Researcher: The surface this nanobody covers is mostly loops, with a few strands, and mixes hydrophobic and acidic side chains. It belongs to a DUF306 domain-containing protein from Halobacteriovoraceae.

The target sequence is: MKFLILGLTLLASLNASAQYKAADLKGTYTVQGVGFPYVATFKLFNLSGLPVVSFTEELEGKLNCKGMYSVSYGTQVDITMYCGDISFNEAYQKFMSDVEPDFTQVVDLKGVTPEQLNSRFVAPVKSSLYDNVELSFEFVKSK

The starting nanobody is: DVQLQASGGGSVQAGGSLRLSCVASQNIADFKTVGWYRQVPGSQRERVALIVFDIEFFAGSVEGRFTISRDNAKNSIYLQMNNLKPEDSAVYYCRAQGSKRYWGQGTQVTVSS

Predicted complex (target, then binder):
């Protein structure tokens, strides 16, 4: 009867309860589209107490951005980006002055376990770059 | 600035077809997102169809009746509208988006019973 109790669907549901803070997400992620040709790099770190992010889109080298990130409800990652040849201080000043971002993203980490977060996972993303339609991306964390 | 020029609107009886075209002033291959929206007076502008990378999205009300395409060589986006219904009557706008968003001027579609 162990196999009925250990139903794979039940174990997957238990992993959906993992909760994260901004500090848990620090690192470098290579990001690829699931089913479409997209590649980017995100670097998340703490800069003078601020959770900051840099973003480079590698497909055409068109976007090079800096911004801020935060975590809501333990699983929702909110990202606000300013693009161009700017410093983190300039991006922060734009953020604090309510300058309209070049884009925003929401990454949904529901169902991503801590082990997956530190290696490889797929997550849905809504980005203003795509009119907030939901697309799936694969994240691979490195050092 | 990128300019988008939408055309192909007009009046048609229910069950008819129209093809909308949108020509961009620069290379639309640079835009990851292109598509069509529509607006009826007194309502918010609604998404009709998008191409995001190579993925197509349609509003539920038009799925199976409308198709979307892009021709990067002609800097053009198309919306083929078949089996038109009176509720499809609206001003249709094309959109192109990369790091910035651009809208075309509208083209009126009127479908009579």
């Amino acid at each position: 009867m162990k196999f009925l109790i250990l139903g794979l669907t039940l174990l997957a549901s238990l992993n959906a309860s993992a909760q994260y803070k901004a500090a848990d997400l620090k690192g470098t992620y290579t990001v690829q589209g699931v089913g479409f040709p997209y590649v980017a790099t995100f670097k998340l770190f703490n800069l003078s107490g601020l959770p900051v992010v840099s973003f480079t889109e590698e497909l055409e080298g068109k976007l090079n951005c800096k911004g801020m990130y935060s975590v809501s409800y333990g699983t929702q990652v909110d990202i606000t980006m300013y693009c161009g040849d700017i410093s983190f201080n300039e991006a922060y000043q734009k953020f604090m002055s309510d300058v309209e971002p070049d884009f925003t993203q929401v990454v949904d980490l529901k169902g991503v376990t801590p082990e997956q977060l530190n290696s490889r996972f797929v997550a849905p993303v809504k980005s203003s770059l795509y009119d907030n339609v939901e697309l799936s991306f694969e994240f691979v964390k490195s050092k | 600035d990128v300019q988008l020029q939408a055309s192909g609107g007009g009046s048609v009886q229910a069950g008819g077809s129209l093809r909308l075209s949108c020509v961009a002033s620069q290379n639309i291959a640079d835009f990851k997102t292109v598509g069509w929206y529509r607006q009826v007076p007194g309502s918010q502008r609604e998404r009709v169809a998008l191409i995001v990378f190579d993925i197509e999205f349609f509003a539920g009300s038009v799925e199976g009746r409308f198709t979307i395409s892009r021709d990067n060589a002609k800097n053009s986006i198309y919306l083929q509208m078949n089996n038109l219904k009176p509720e499809d009557s609206a001003v249709y706008y094309c959109r192109a988006q990369g790091s910035k968003r651009y809208w075309g001027q509208g083209t009126q579609v009127t479908v009579s019973s």

Modeller: Numbering runs sequentially along each chain, without an antibody scheme. All structures here are modelled, so every effect on binding is a prediction rather than a measurement. Each design is compared with the best so far, the parent sequence.

Researcher: The binder's Phe53, in CDR2, rests against the target's Phe36, Tyr38 and Tyr130. In CDR3, Gly98 grazes target Leu129, and Arg101 grazes Glu100 and Ser128. Is F53S+G98Q+R101N bad news for binding?

Modeller: Yes, it is predicted to be bad news, and the parent sequence stays. No reliable pose emerges. Losing a ring from that aromatic cluster is a plausible cause, but the three replacements share the blame.

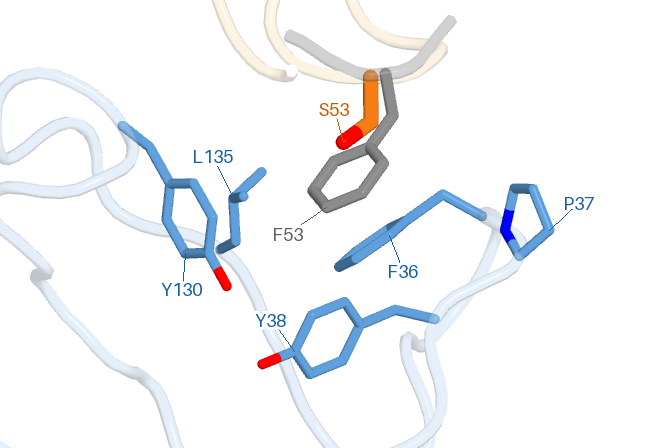
F53S laid onto the parent's pose near target Phe36, Tyr38 and Tyr130, with the old side chain gray, the new one orange and target residues blue. Only one of the repeated predictions is pictured each time, with dashes for its possible hydrogen bonds; some don't hold up in repeat predictions, and the text doesn't count them.

Researcher: Binder Lys32, in CDR1, forms a salt bridge with target Glu57. Will the target be bound less tightly after K32Y?

Modeller: No, about equally tightly in the prediction, so lysine stays. Tyr32 leans on target Leu129, and binder Ser99 settles against Leu63. The new packing may offset the lost charge pair.

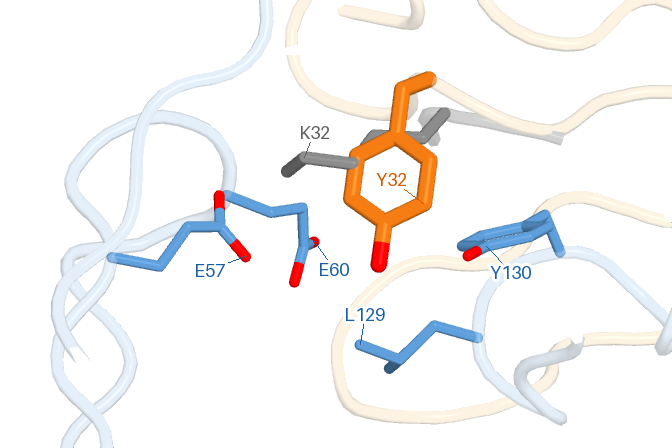
K32Y with target Glu57, Glu60, Leu129 and Tyr130.

Researcher: Back to binder Phe53 and its aromatic neighbours. What happens if we go with F53R alone?

Modeller: Predicted binding gets weaker, so Phe53 stays. The nanobody's placement is again uncertain. This patch seems to prefer a nonpolar ring to a flexible, charged side chain.

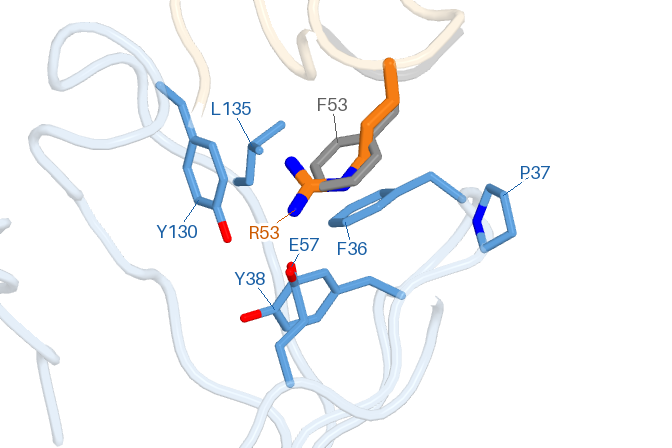
F53R laid onto the parent's pose near target Phe36, Tyr38 and Tyr130.

Researcher: Binder Ser99, in CDR3, only brushes target Leu63. Is binding lost with S99L?

Modeller: No, a large gain is predicted, and this becomes the parent sequence. Leu99 nestles against Leu63 and Cys83 on the target's strands, probably covering hydrophobic surface that serine is too small and polar to fill. Binder Lys32 also switches its salt bridge from Glu57 to Glu60.

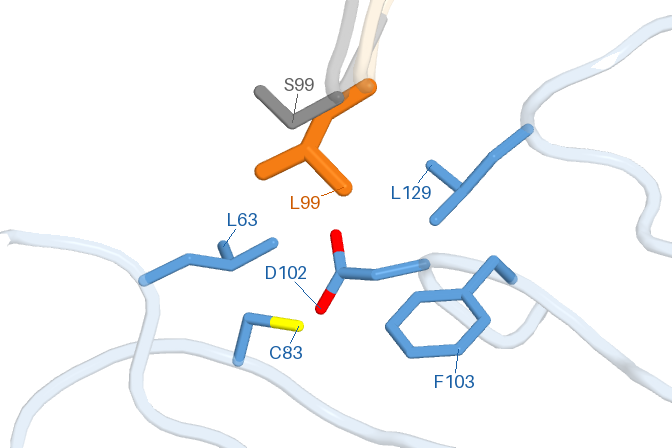
S99L with target Leu63, Cys83, Phe103 and Leu129.

Researcher: Binder Thr33, in CDR1, hydrogen-bonds to the backbone of target Leu129 and touches Tyr130. Phe57, in CDR2, lies on Val133 and Leu135, while Gln97, in CDR3, bonds to the backbone of Ser128 and Leu129. Is T33S+F57Y+Q97R bad news?

Modeller: Yes, the prediction worsens, and the set is not kept. Ser33 bonds to target Asp131 and Arg97 to the backbone of Asp102 and Ser128, but Tyr57 finds no lasting contact. The binder's framework also loses Tyr37's hydrogen bond and Arg47's salt bridge to Asp131.

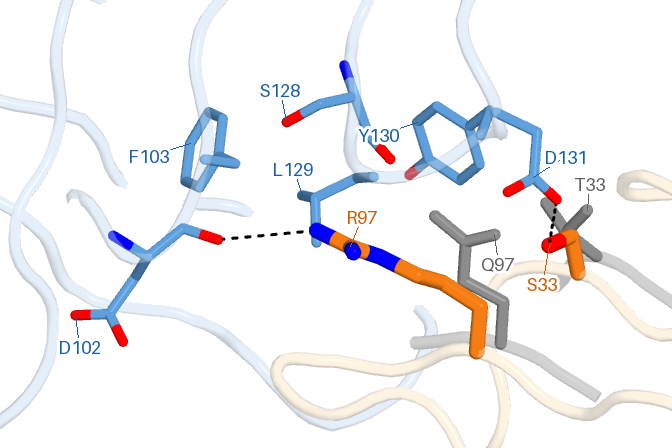
T33S and Q97R with target Asp102, Ser128, Leu129, Tyr130 and Asp131.

Researcher: Take the same binder Thr33 and Gln97, both holding the backbone around target Leu129. Is the target bound less tightly after just T33S+Q97R?

Modeller: No, it is predicted to be bound more tightly, and both replacements enter the parent sequence. Ser33 touches target Tyr130 and bonds to Asp131. Arg97 bonds to Ser128's backbone and side chain and lies along Leu129 and Asp131, where a long, positive side chain plausibly suits the acidic surroundings. Neither earns the credit alone. The comparison does single out F57Y as the previous design's liability, perhaps because its hydroxyl fits a hydrophobic patch poorly.

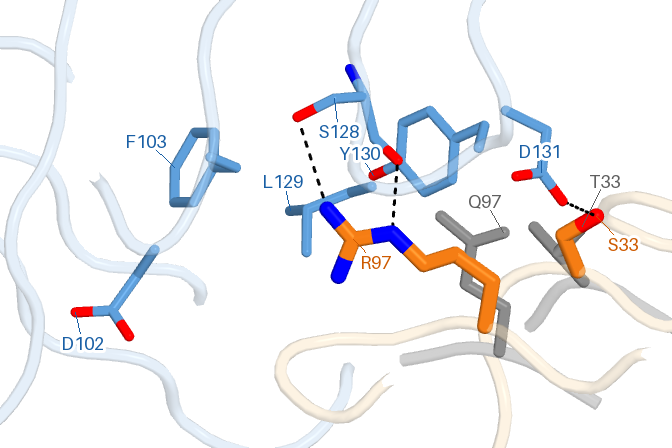
T33S and Q97R with target Ser128, Leu129, Tyr130 and Asp131.

Researcher: Binder Leu99 sits against target Leu63 and Cys83. What happens with L99F?

Modeller: Computed binding gets much weaker, so leucine stays. Phe99 keeps Leu63 but trades Cys83 for Leu129, and nearby binder Arg97 and Arg101 lose contacts. Being hydrophobic is apparently not enough, and the rigid ring may displace CDR3.

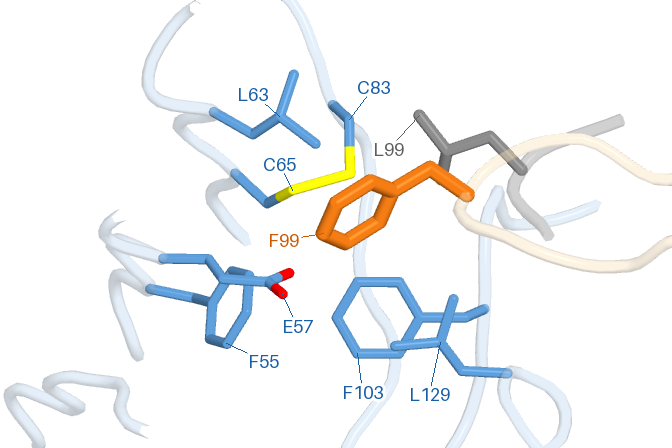
L99F with target Leu63, Cys83, Phe103 and Leu129.

Researcher: Binder Leu50, in CDR2, touches target Asp131, and Leu99 still meets Leu63 and Cys83. Is binding lost with L50F+L99F?

Modeller: Yes, predicted binding declines sharply, and neither is kept. The complex has no dependable arrangement. L99F alone is already costly, so this says little about position 50.

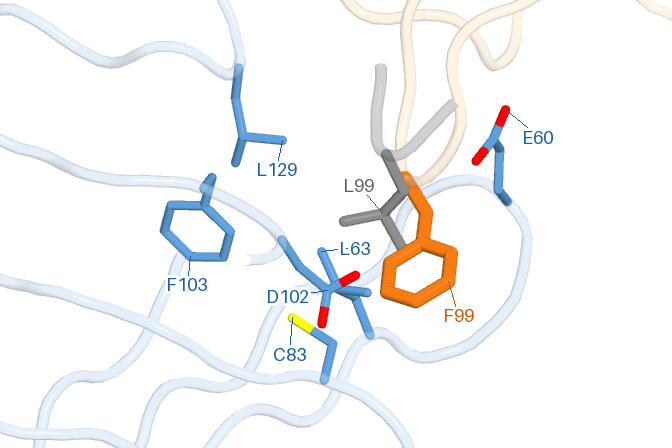
L99F with target Leu63, Cys83, Phe103 and Leu129.

Researcher: Binder Phe57 covers target Val133 and Leu135. Is F57H bad news?

Modeller: Yes, it is expected to weaken binding, so Phe57 remains. His57 retains Val133 but lets go of Leu135. Histidine and tyrosine are both more polar than phenylalanine, which suggests this spot prefers a purely hydrocarbon ring.

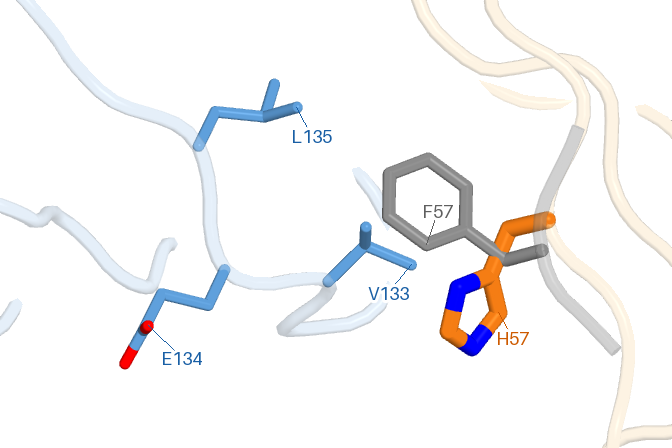
F57H with target Val133, Glu134 and Leu135.

Researcher: Binder Ser33 touches target Tyr130 and bonds to Asp131. Is the target bound less tightly after S33N?

Modeller: Yes, less tightly in the model, and serine stays. Asn33 keeps those contacts and adds a bond to Leu129's backbone, but neighbouring binder Lys32 loses its hold on Glu57, Glu60 and Tyr130. The larger side chain may gain its hydrogen bond by shifting CDR1.

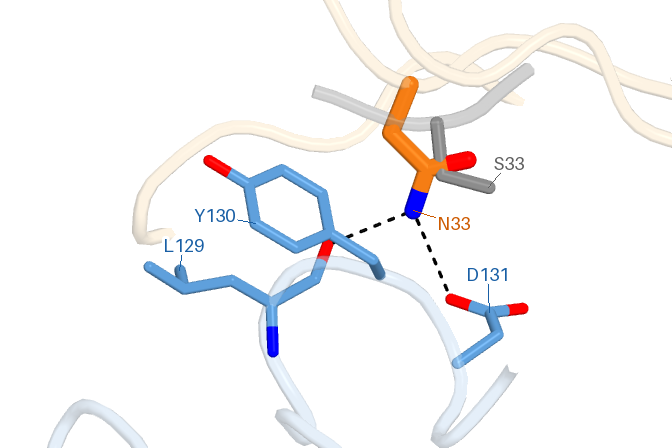
S33N with target Leu129, Tyr130 and Asp131.

Researcher: Binder Arg97 engages target Ser128, Leu129 and Asp131. Binder Arg101 has a salt bridge to Glu100 and bonds to the backbone of Pro101 and Asp102. What happens with R97K+R101D?

Modeller: Predicted binding gets far weaker, so both arginines stay. Lys97 merely skims its partners, and Asp101 makes no stable contact. Lysine lacks arginine's broad hydrogen-bonding head, and aspartate brings negative charge to an acidic loop. Either or both could be responsible.

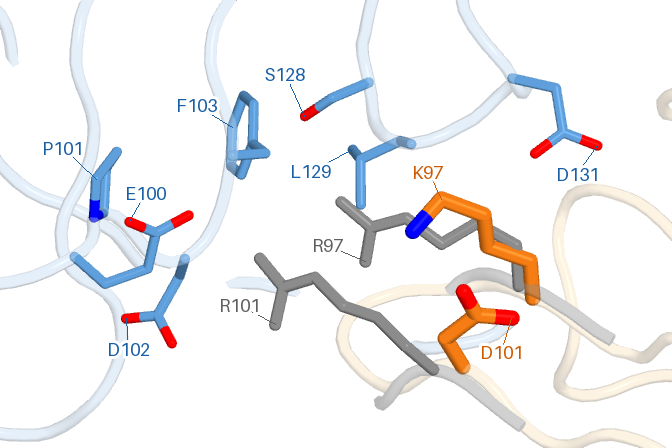
R97K and R101D with target Glu100, Asp102, Ser128, Leu129 and Asp131.

Researcher: Binder Asp54, in CDR2, has no consistent contact with the target. Is binding lost with D54T?

Modeller: No, it is predicted to be preserved, and the parent sequence is unchanged. Thr54 meets target Pro37, while binder Lys32 loses a bond to Glu60's backbone. These small shifts may cancel.

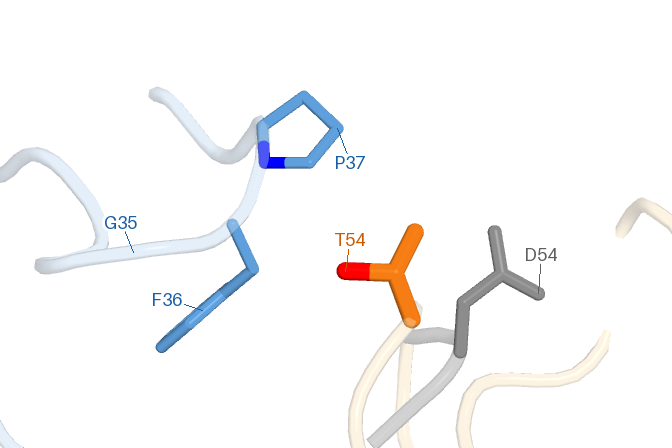
D54T with target Gly35, Phe36 and Pro37.

Researcher: Binder Lys32 pairs with target Glu57, bonds to Glu60's backbone and touches Leu129 and Tyr130. In CDR2, Val52 contacts Tyr130 and Val133, and Ile55 contacts Phe36. Is K32Y+V52A+I55K bad news?

Modeller: No, the prediction is good news, and all three join the parent sequence. Tyr32 hydrogen-bonds to Glu57 and rests against Leu129, Ala52 keeps Tyr130, and Lys55 spans Phe36 and Leu135, presumably using its hydrocarbon stem. Binder Ser33 swaps Asp131 for Leu129's backbone, and framework Tyr37 and Arg47 close in on Asp131. A smaller residue at 52 may let the surfaces settle together, but the credit cannot be divided. K32Y alone is neutral in the starting design.

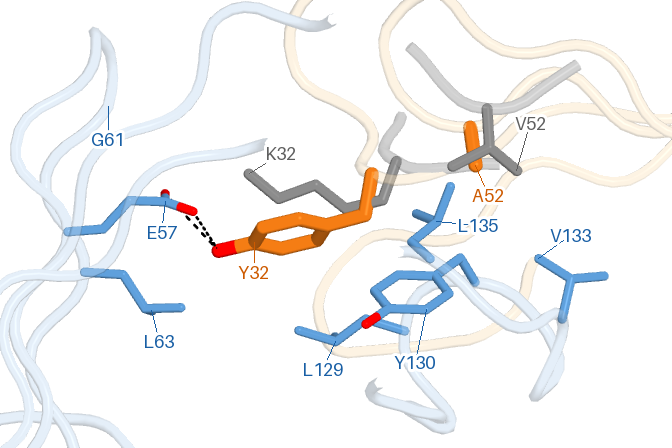
K32Y and V52A with target Glu57, Leu129, Tyr130 and Val133.

Researcher: Binder Arg95, in CDR3, forms a salt bridge with target Asp131. Is the target bound less tightly after R95K?

Modeller: No, the modelled binding is about equally tight, and arginine stays. Lys95 only just reaches Asp131. That salt bridge seems dispensable, perhaps because binder Tyr37 and Arg47 also engage the aspartate.

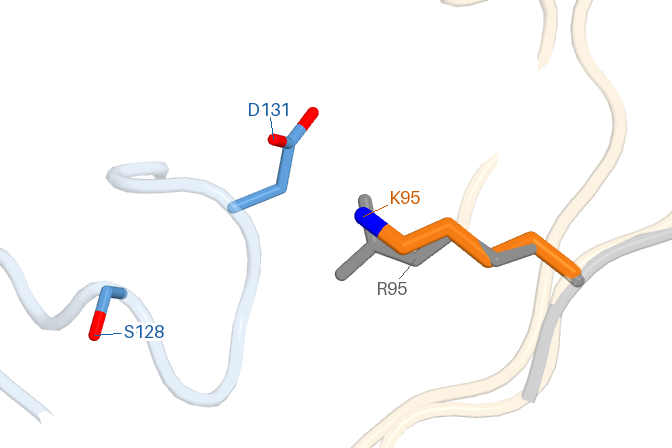
R95K with target Ser128 and Asp131.

Researcher: Binder Ala29, in CDR1, makes no regular contact with the target. What happens with A29N?

Modeller: Nothing really; predicted binding is roughly unchanged, so alanine stays. Asn29 has only a glancing contact with target Glu60, probably too peripheral to matter.

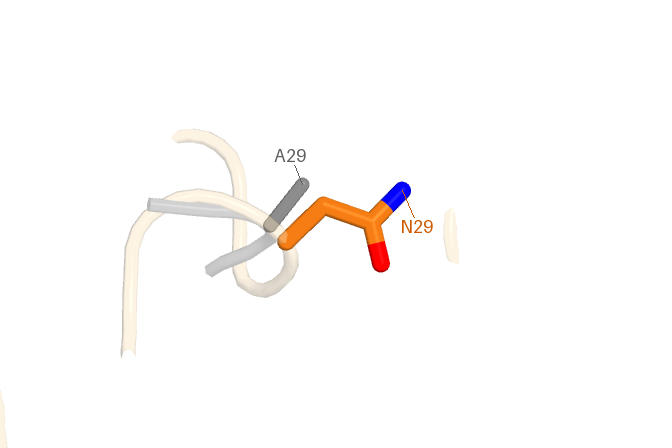
A29N, with no target residue close enough to be drawn.

Researcher: In the current parent sequence, binder Asp54 lightly brushes target Phe36 and Pro37. Is binding lost with D54T here?

Modeller: No, a gain is predicted, and the replacement is kept. Thr54 still only skirts Gly35, Phe36 and Pro37, so the contacts do not explain it. Removing a charge beside a nonpolar loop may help. Since the same replacement is neutral in the earlier parent, its effect may depend on neighbours such as binder Lys55.

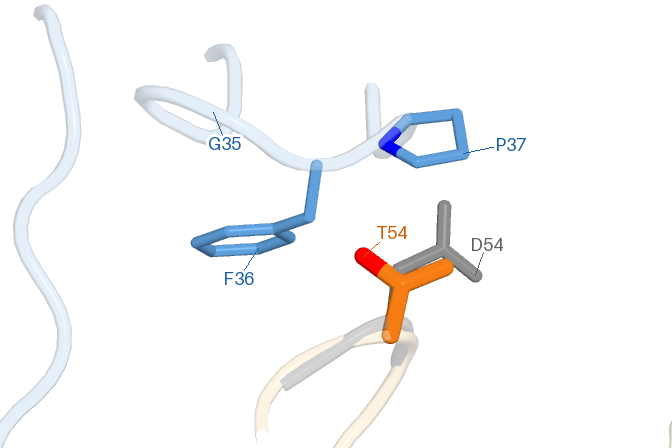
D54T with target Gly35, Phe36 and Pro37.

Researcher: Which design is best overall?

Modeller: That last one, which carries K32Y+T33S+V52A+D54T+I55K+Q97R+S99L. Its interface is confidently modelled, and it is predicted to bind far better than the start.

Its sequence is: DVQLQASGGGSVQAGGSLRLSCVASQNIADFYSVGWYRQVPGSQRERVALIAFTKEFFAGSVEGRFTISRDNAKNSIYLQMNNLKPEDSAVYYCRARGLKRYWGQGTQVTVSS

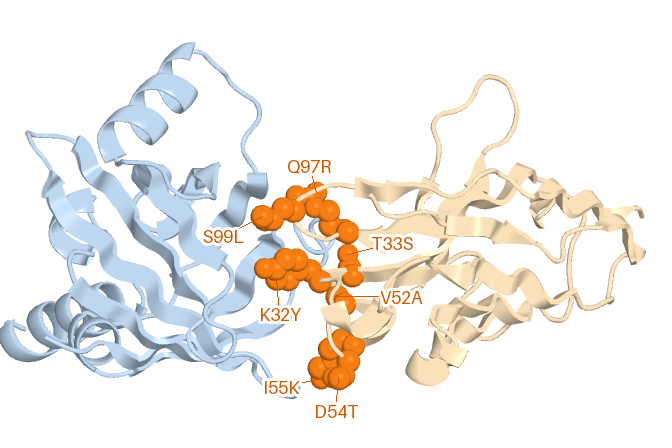
The final complex, with the target pale blue, the binder pale orange and side chains that differ from the start as orange spheres.

Researcher: What does this target want from a binder?

Modeller: The predictions favor well-fitted hydrophobic side chains: leucine at binder position 99 against target Leu63 and Cys83, phenylalanine at 53 among Phe36, Tyr38 and Tyr130, and phenylalanine at 57 over Val133 and Leu135.

Around these, they favor arginines at binder 97 and 101, facing the target's Ser128 loop and acidic Glu100, and a small serine at 33. Framework Tyr37 and Arg47 hold target Asp131, though neither is varied. Binder Tyr32, Ala52 and Lys55 are supported as a group, and Thr54 in their company, while positions 29 and 95 tolerate the replacements tried.

The predictions argue against phenylalanine at binder 99, a charged side chain at 53, more polar rings at 57, asparagine at 33, and exchanging the arginines at 97 and 101 together for lysine and aspartate.